# Nanobody design against an SRCR domain-containing protein

The target is an SRCR domain-containing protein from Urocitellus parryii.

Target sequence: WVQITMCWVWGLLSSYQGVSGGAAAFSDKENRCAGRVEILHQHSWGTVCDFSWDLNDAHVVCRQMGCGEALNAVHEALFGEGSGPIWLDDLKCTGKESHVWNCPSLGWGQHHCTHKMDAGAICSGMASEFPTVLENEKF

Starting nanobody, numbered sequentially along the chain: QVQLVESGGGLVQVGGSLRLSCVVSGSISSNYRVGWYRQAPGKRREMVADISSSDRTDYAGSVKGRFTISRDNAKKTSYLQMNNVKPEDTGVYYCRLFNGDDYWGQGTQVTVSS

Modelled complex:
């Protein structure tokens, strides 16, 4: 139990200091409000796993991007397989979070997926003049 | 080789209930994820429910409170219990299994009639 207690205390004391300057983007250069979801974390663009990927999760991304609500949570790498890390898996967004990485998940880079499972979204809104990517860049 | 066979689809009246089954054939480890997806005519496939390798469940908002995913490891079967069905629930329902390899069933048709 001492080992368990130290793990709990360590977890509480080491406030998660993940890269605070995260960013999100869609993969489609011609449509800023649809495509494969990509997340910038620790200087690397990565993807989101489509297992458990639902409309509430997609809503958070669409809103974060200034693209209104999600119309579709896309699976099976329909917008093409990405590369690099798979940053998020098992997302359980309520749909009210400000950023997709604030949703419960397995944690950064923890996944049981391949890039054949890269998630995408189709948003309802037109591309906004202030996409979340621009607001959250911190290089 | 792992194969997934869905069954239990068919015609159901609005407000009714239906239970879909997904039987896994072949040898698999016990550490796998199962999901149910559906595709309505003219629409893209959407997630309905899933159950993680640690037995955590998740549901699409449109079905939460009406549908329940479960599995019986002894029978190598996953179930989707569909209660209080609506016309919007009409579509082909697919079982998905991931255990390091990604498997999809052939789908079972559900039609909700008014």
């Amino acid at each position: 139990w001492v080992q368990i207690t130290m793990c709990w205390v360590w977890g509480l004391l080491s406030s998660y200091q993940g890269v605070s300057g995260g960013a999100a983007a869609f993969s489609d250069k011609e449509n800023r409000c649809a495509g494969r979801v990509e997340i910038l974390h620790q200087h690397s663009w990565g993807t989101v796993c489509d297992f458990s990927w639902d409309l509430n999760d997609a809503h958070v991304v669409c809103r974060q991007m200034g693209c209104g609500e999600a119309l579709n949570a896309v699976h099976e790498a329909l917008f093409g397989e990405g590369s690099g890390p798979i940053w998020l898996d098992d997302l359980k967004c309520t749909g009210k979070e400000s950023h997709v990485w604030n949703c419960p998940s397995l944690g950064w880079g923890q996944h049981h997926c391949t890039h054949k499972m890269d998630a995408g979204a189709i948003c309802s809104g037109m591309a906004s003049e202030f996409p979340t990517v621009l607001e959250n860049e911190k290089f | 080789q792992v194969q997934l066979v869905e069954s239990g689809g068919g015609l159901v009246q609005v407000g009714g209930s239906l239970r879909l089954s997904c039987v896994v054939s072949g040898s698999i480890s016990s550490n796998y994820r199962v999901g149910w997806y559906r595709q309505a005519p003219g629409k893209r496939r959407e997630m309905v429910a899933d159950i993680s390798s640690s037995d955590r469940t998740d549901y699409a908002g449109s079905v939460k409170g009406r549908f329940t995913i479960s599995r019986d490891n002894a029978k190598k079967t996953s179930y989707l219990q569909m209660n209080n069905v609506k016309p919007e629930d009409t579509g082909v329902y697919y079982c998905r299994l991931f255990n390091g390899d990604d498997y999809w069933g052939q789908g079972t048709q559900v039609t909700v009639s008014s």

All structures and outcomes here come from computational predictions, not from measurements.

## 1. D to S at position 102

Substituting D to S at position 102, in the binder's CDR3, is predicted to strengthen binding. The aspartate only grazes target M117, and serine lightly touches both M117 and target E76. Removing a negative charge near E76 may help, although contacts also change elsewhere: binder R33 gains a hydrogen bond to the target H112 backbone, while binder R45 loses its salt bridge to E76. This variant becomes the working design.

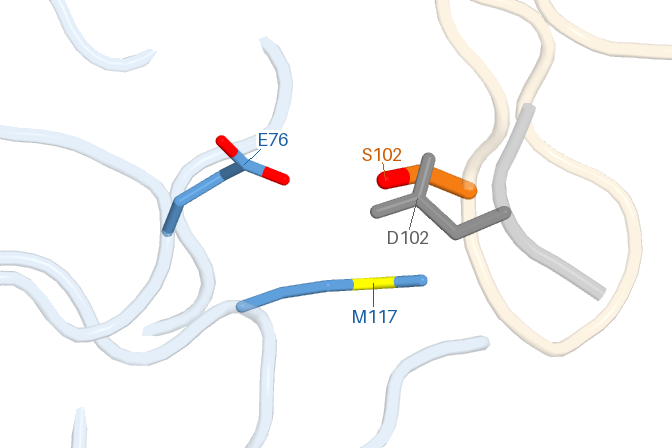
D to S at position 102 beside target E76 and M117, with the old side chain gray, the new one orange and target residues blue. In every panel, a dashed line is a polar contact in that particular model; the text goes by what most predictions agree on, which may be fewer bonds.

## 2. D to N at position 58

With D to N at position 58, in CDR2, predicted affinity is higher. The aspartate hydrogen-bonds to target S52 but lies near the like-charged target D54. Asparagine keeps that bond and adds others to D54 and the S52 backbone, apparently turning a repulsion into an attraction. The substitution is carried forward.

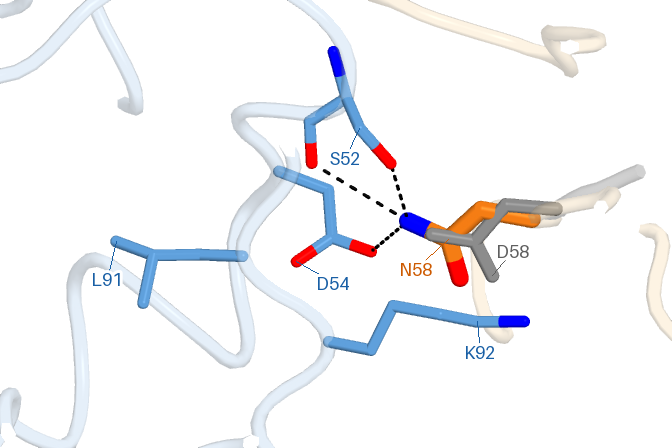
D to N at position 58, with target S52, D54, L91 and K92.

## 3. D to G at position 55 and S to L at position 102

Together, D to G at position 55 and S to L at position 102 are predicted to stabilize the complex greatly. Position 55, in CDR2, makes no consistent contact with the target before or after. Leucine rests against target K116 and M117, where serine only brushes M117. The binder repositions, and its R45 regains the salt bridge to target E76. Added nonpolar contact is a plausible cause, but neither substitution is tested alone. Both enter the working design.

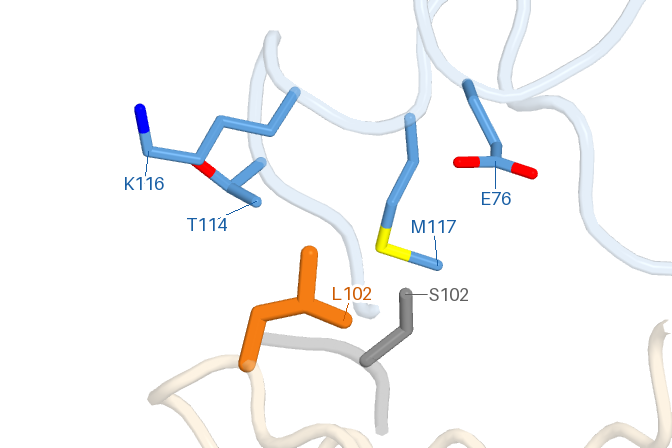
S to L at position 102, with target E76, T114, K116 and M117.

## 4. L to I at position 102

With L to I at position 102, the modelled interaction gets weaker. Isoleucine still meets target K116 and M117, but binder R96 loses contact with M117, and binder F98 trades target H112 and C113 for target F51. Branching nearer the backbone may disturb these CDR3 neighbours. Leucine stays.

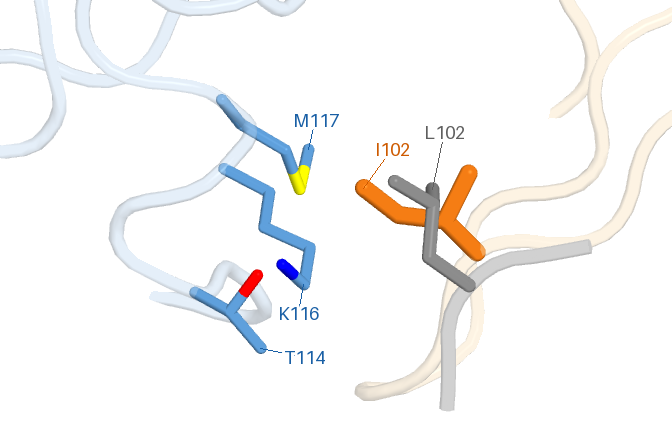
L to I at position 102, with target T114, K116 and M117.

## 5. R to H at position 33 and I to V at position 51

Combining R to H at position 33 with I to V at position 51 is predicted to weaken binding sharply. In CDR1, R33 forms a salt bridge with target D89, hydrogen-bonds to the target H112 backbone and lies against target F51 and H112. In CDR2, I51 only skims F51. The variant cannot be placed reliably on the target, so its contacts are unknown. Losing arginine is the likelier cause, though the effects are not separated. Neither substitution is kept.

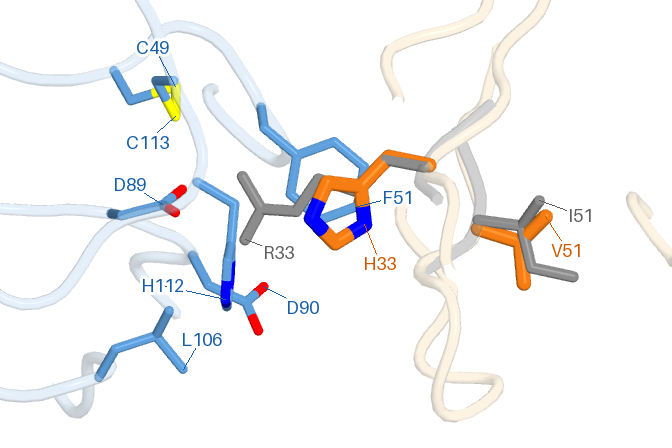
R to H at position 33 and I to V at position 51, with target residues including F51, D89 and H112.

## 6. L to M at position 102

The variant with L to M at position 102 is expected to be a much weaker binder. Methionine keeps the contact with target M117 but loses target K116. Since isoleucine also falls short, leucine's shape seems to matter as well as its nonpolar character. The working design is unchanged.

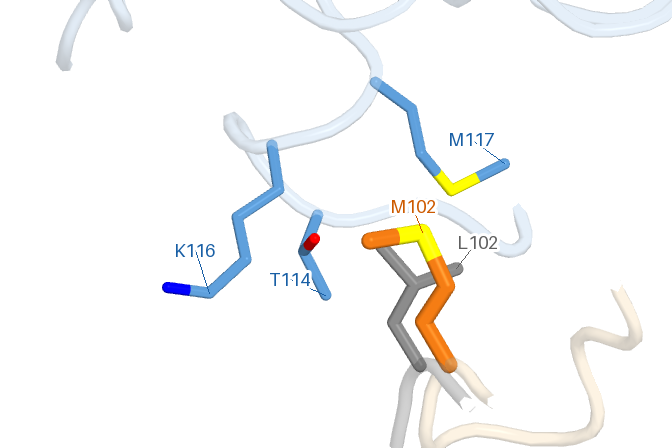
L to M at position 102, with target T114, K116 and M117.

## 7. S to Y at position 52

S to Y at position 52, in CDR2, is predicted to destabilize the complex severely. The small serine sits against target F51, and there may be no room for a tyrosine ring. The variant has no dependable modelled arrangement in which to check this, and it is set aside.

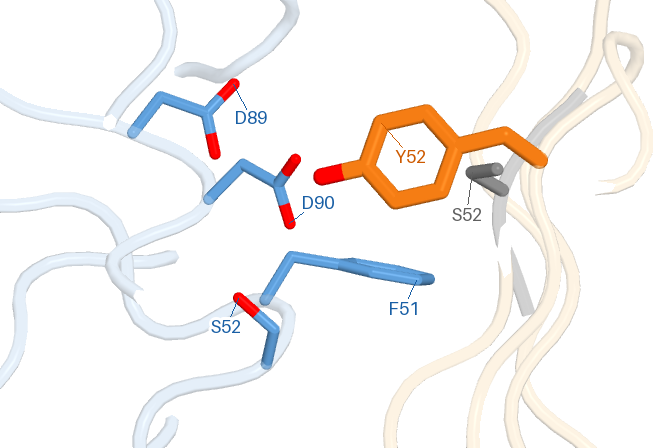
S to Y at binder position 52, with target F51, S52, D89 and D90.

## 8. S to A at position 52

With S to A at position 52, predicted affinity is about the same. Alanine touches target F51 as serine does, suggesting that small size matters more here than the hydroxyl. The working design retains serine.

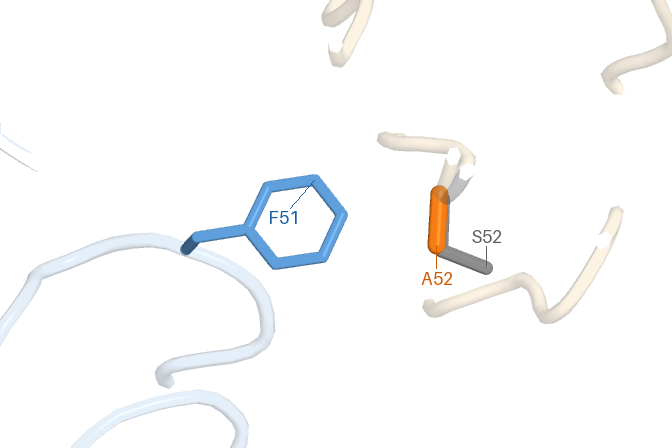
S to A at position 52, with target F51.

## 9. R to S at position 33

R to S at position 33 is predicted to weaken binding greatly. Serine still touches target F51, but the salt bridge to target D89 and the packing and hydrogen bond with target H112 disappear. A short, neutral side chain apparently cannot span these partners. Arginine stays.

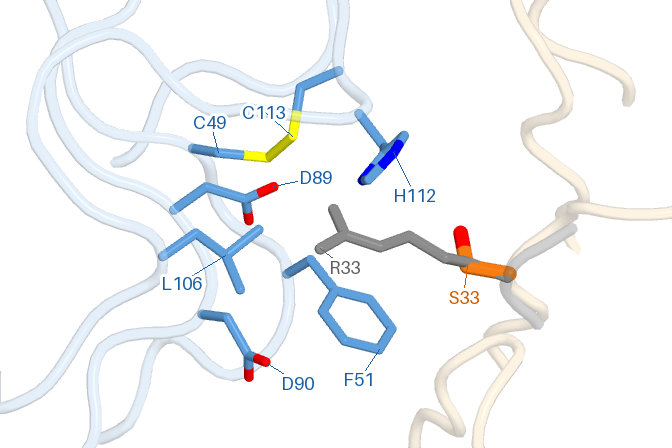
R to S at position 33, with target residues including F51, D89 and H112.

## 10. D to I at position 50

After D to I at position 50, in CDR2, the modelled interaction gets much weaker. The aspartate lies against target F51 and hydrogen-bonds to the target S52 backbone. Isoleucine touches both residues, but its side chain cannot form that bond. The binder moves, and its framework residues Y37 and M47 lose contact with target H75, so aspartate may help set the orientation. The substitution is dropped.

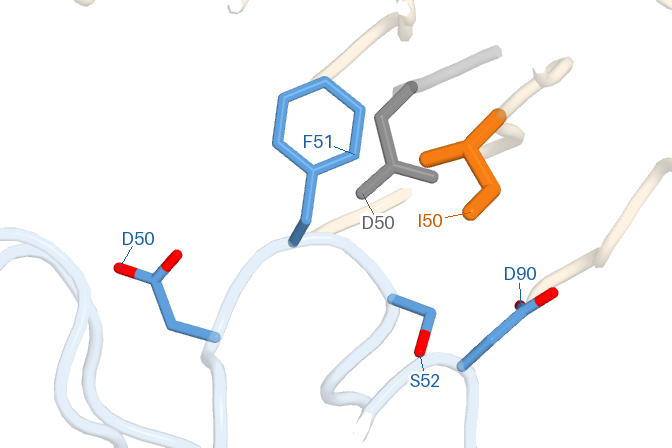
D to I at binder position 50, with target D50, F51, S52 and D90.

## 11. R to N at position 33

With R to N at position 33, predicted affinity is far lower. Asparagine keeps only the contact with target F51, giving up target D89 and H112. The binder settles differently, and its F98 also loses H112. Polarity alone does not seem to replace the reach and charge of arginine, which remains in the working design.

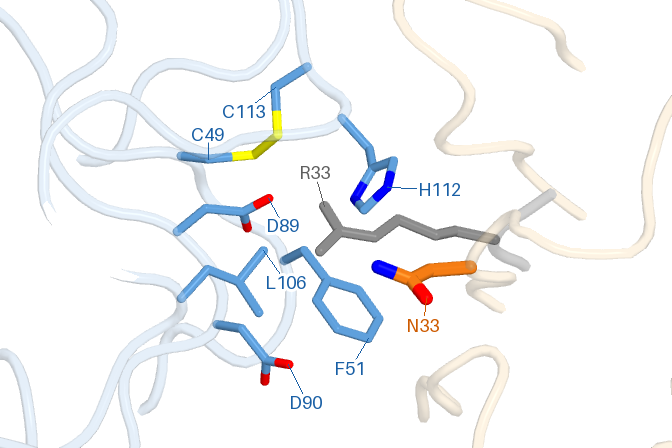
R to N at position 33, with target residues including F51, D89 and H112.

## 12. F to Y at position 98

F to Y at position 98, in CDR3, leaves the modelled interaction essentially unchanged. Either ring lies against target H112, C113, T114 and M117. Tyrosine adds a hydrogen bond to the C113 backbone, whose benefit may be offset by the cost of stripping water from the hydroxyl. Phenylalanine is retained.

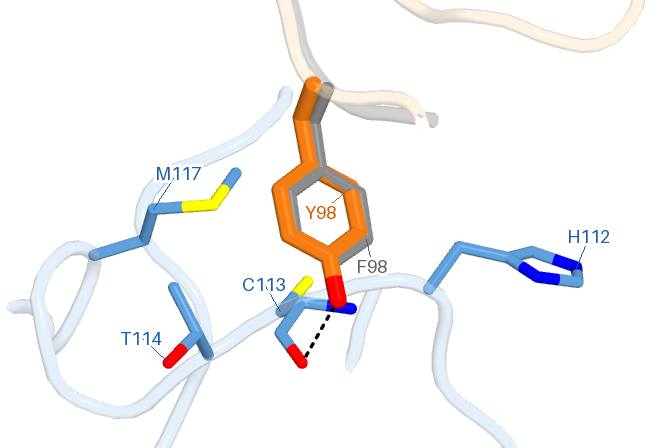
F to Y at position 98, with target H112, C113, T114 and M117.

## 13. R to N at position 96

R to N at position 96, in CDR3, is predicted to destabilize the complex greatly. Arginine forms a salt bridge with target D50 and rests on target M117. The shorter, uncharged asparagine cannot supply that bridge, which probably contributes, although the variant's placement is too uncertain to assign contacts. It is not carried forward.

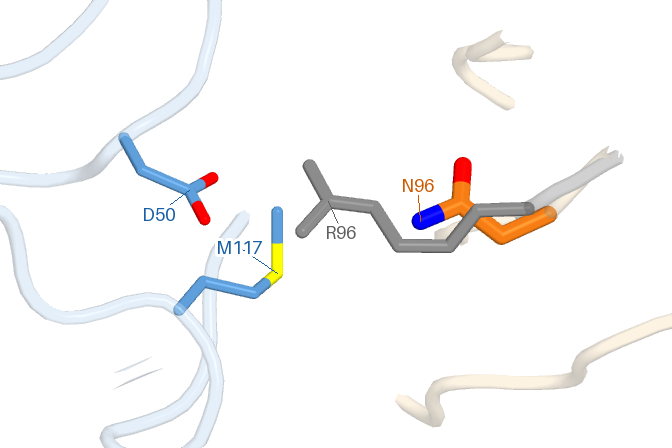
R to N at position 96, with the variant overlaid on the working design's pose beside target D50 and M117.

## 14. D to S at position 50

The variant carrying D to S at position 50 is expected to be a far weaker binder. Serine touches target F51 and S52 but lacks the hydrogen bond to the S52 backbone. As the binder shifts, its R33 loses the hydrogen bond to target H112 and its R45 loses the salt bridge to target E76. This again suggests an orienting role for aspartate, which stays.

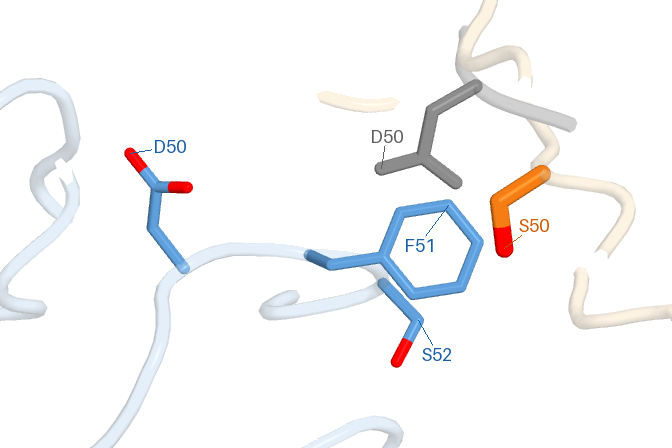
D to S at binder position 50, with target D50, F51 and S52.

## 15. R to W at position 33 and N to L at position 58

Pairing R to W at position 33 with N to L at position 58 is predicted to weaken binding severely. No reliable bound arrangement emerges. Tryptophan lacks the charge that pairs with target D89, and leucine's side chain cannot hydrogen-bond to the target S52 backbone. Either loss could contribute, and both substitutions are discarded.

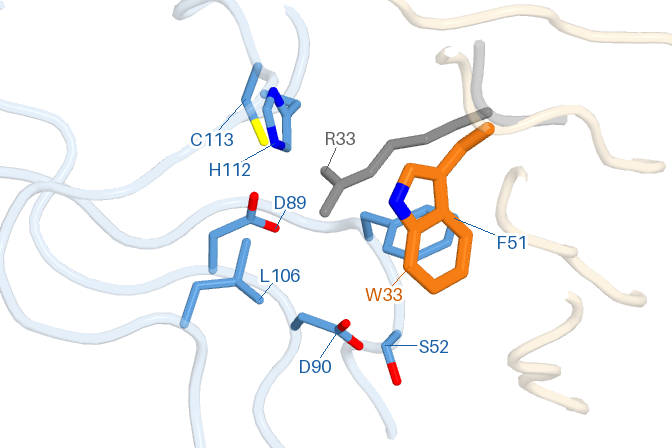
R to W at position 33, with the variant overlaid on the working design's pose near target F51, D89 and H112.

## 16. V to S at position 34 and D to Q at position 50

With V to S at position 34 and D to Q at position 50, predicted affinity is much lower. Position 34, in CDR1, only grazes target F51 in either form. Glutamine preserves the contact with F51 and the bond to the target S52 backbone, and adds a bond to the target D50 backbone. Binder R33 no longer packs against target H112, but the contacts do not clearly explain so large a drop. Neither substitution can be singled out, and neither is kept.

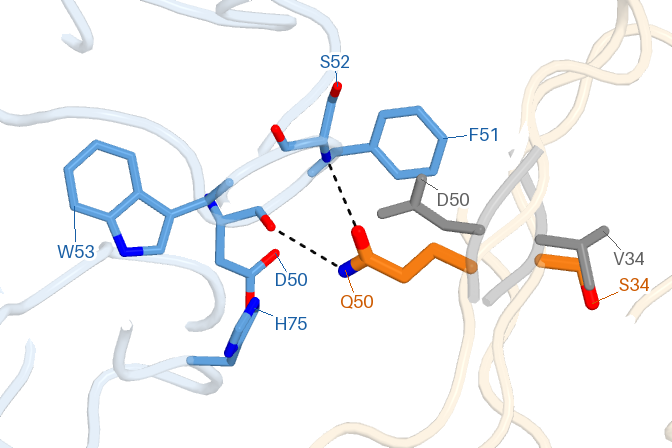
D to Q at binder position 50 and V to S at position 34, with target D50, F51, S52, W53 and H75.

## 17. N to D at position 58

Reverting N to D at position 58 makes the modelled interaction much weaker. Aspartate loses the hydrogen bond to the target S52 backbone and brings a negative charge near target D54 and D57. This agrees with variant 2 and points to repulsion from an acidic patch. Asparagine stays.

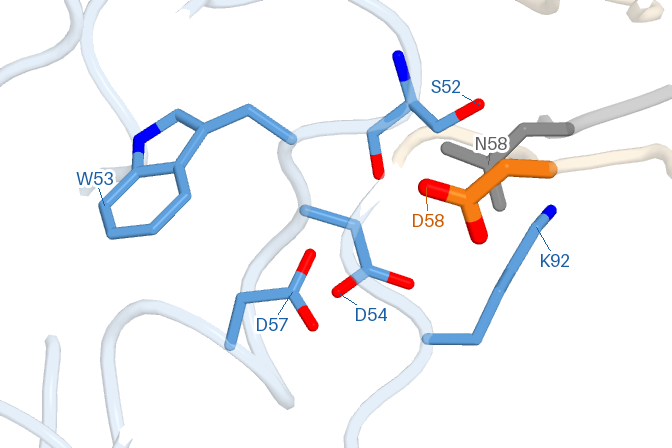
N to D at position 58, with target S52, W53, D54, D57 and K92.

## 18. D to P at position 50 and F to Y at position 98

D to P at position 50 together with F to Y at position 98 is predicted to destabilize the complex sharply. Proline touches target F51 and S52 without the backbone hydrogen bond. The binder reorients, and its Y98 meets target F51 and M117 but not H112, C113 or T114. Because tyrosine alone is neutral in variant 12, proline is the likelier cause. The working design is unchanged.

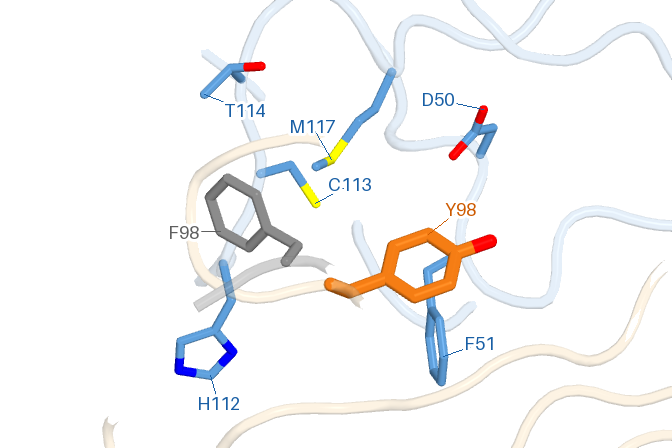
F to Y at position 98, with target D50, F51, H112, C113, T114 and M117.

## The final design and what the target favors

The best design overall is variant 3, which is expected to be a far stronger binder than the starting nanobody. It carries D to G at position 55, D to N at position 58 and D to L at position 102.

Final sequence: QVQLVESGGGLVQVGGSLRLSCVVSGSISSNYRVGWYRQAPGKRREMVADISSSGRTNYAGSVKGRFTISRDNAKKTSYLQMNNVKPEDTGVYYCRLFNGDLYWGQGTQVTVSS

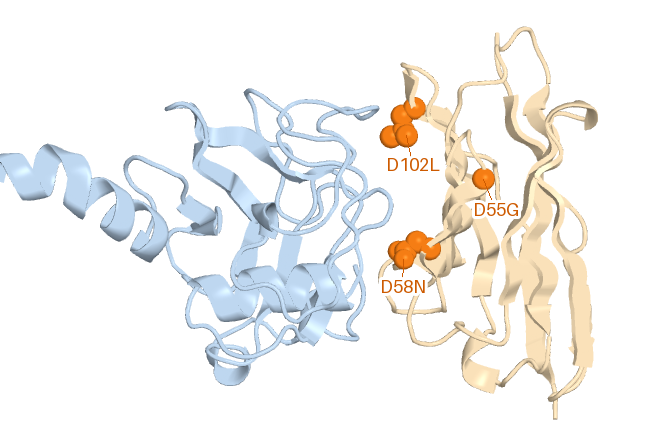
The final complex, with the target pale blue, the binder pale orange and side chains that differ from the start as orange spheres.

The predictions favor arginines at binder positions 33 and 96, paired with target D89 and D50 respectively. Along the target S52 backbone, they favor aspartate at binder position 50 and neutral asparagine at position 58. Around target M117, they favor phenylalanine or tyrosine at binder position 98 and leucine, rather than isoleucine or methionine, at position 102. Binder position 52 suits a small residue, serine or alanine, against target F51. Framework residues Y37, R45, M47 and W104 cover target H75 and E76 in the model, though no variant tests them.

The predictions disfavor replacing either arginine or the aspartate at binder position 50, adding bulk at position 52, and placing a negative charge at position 58 beside target D54 and D57.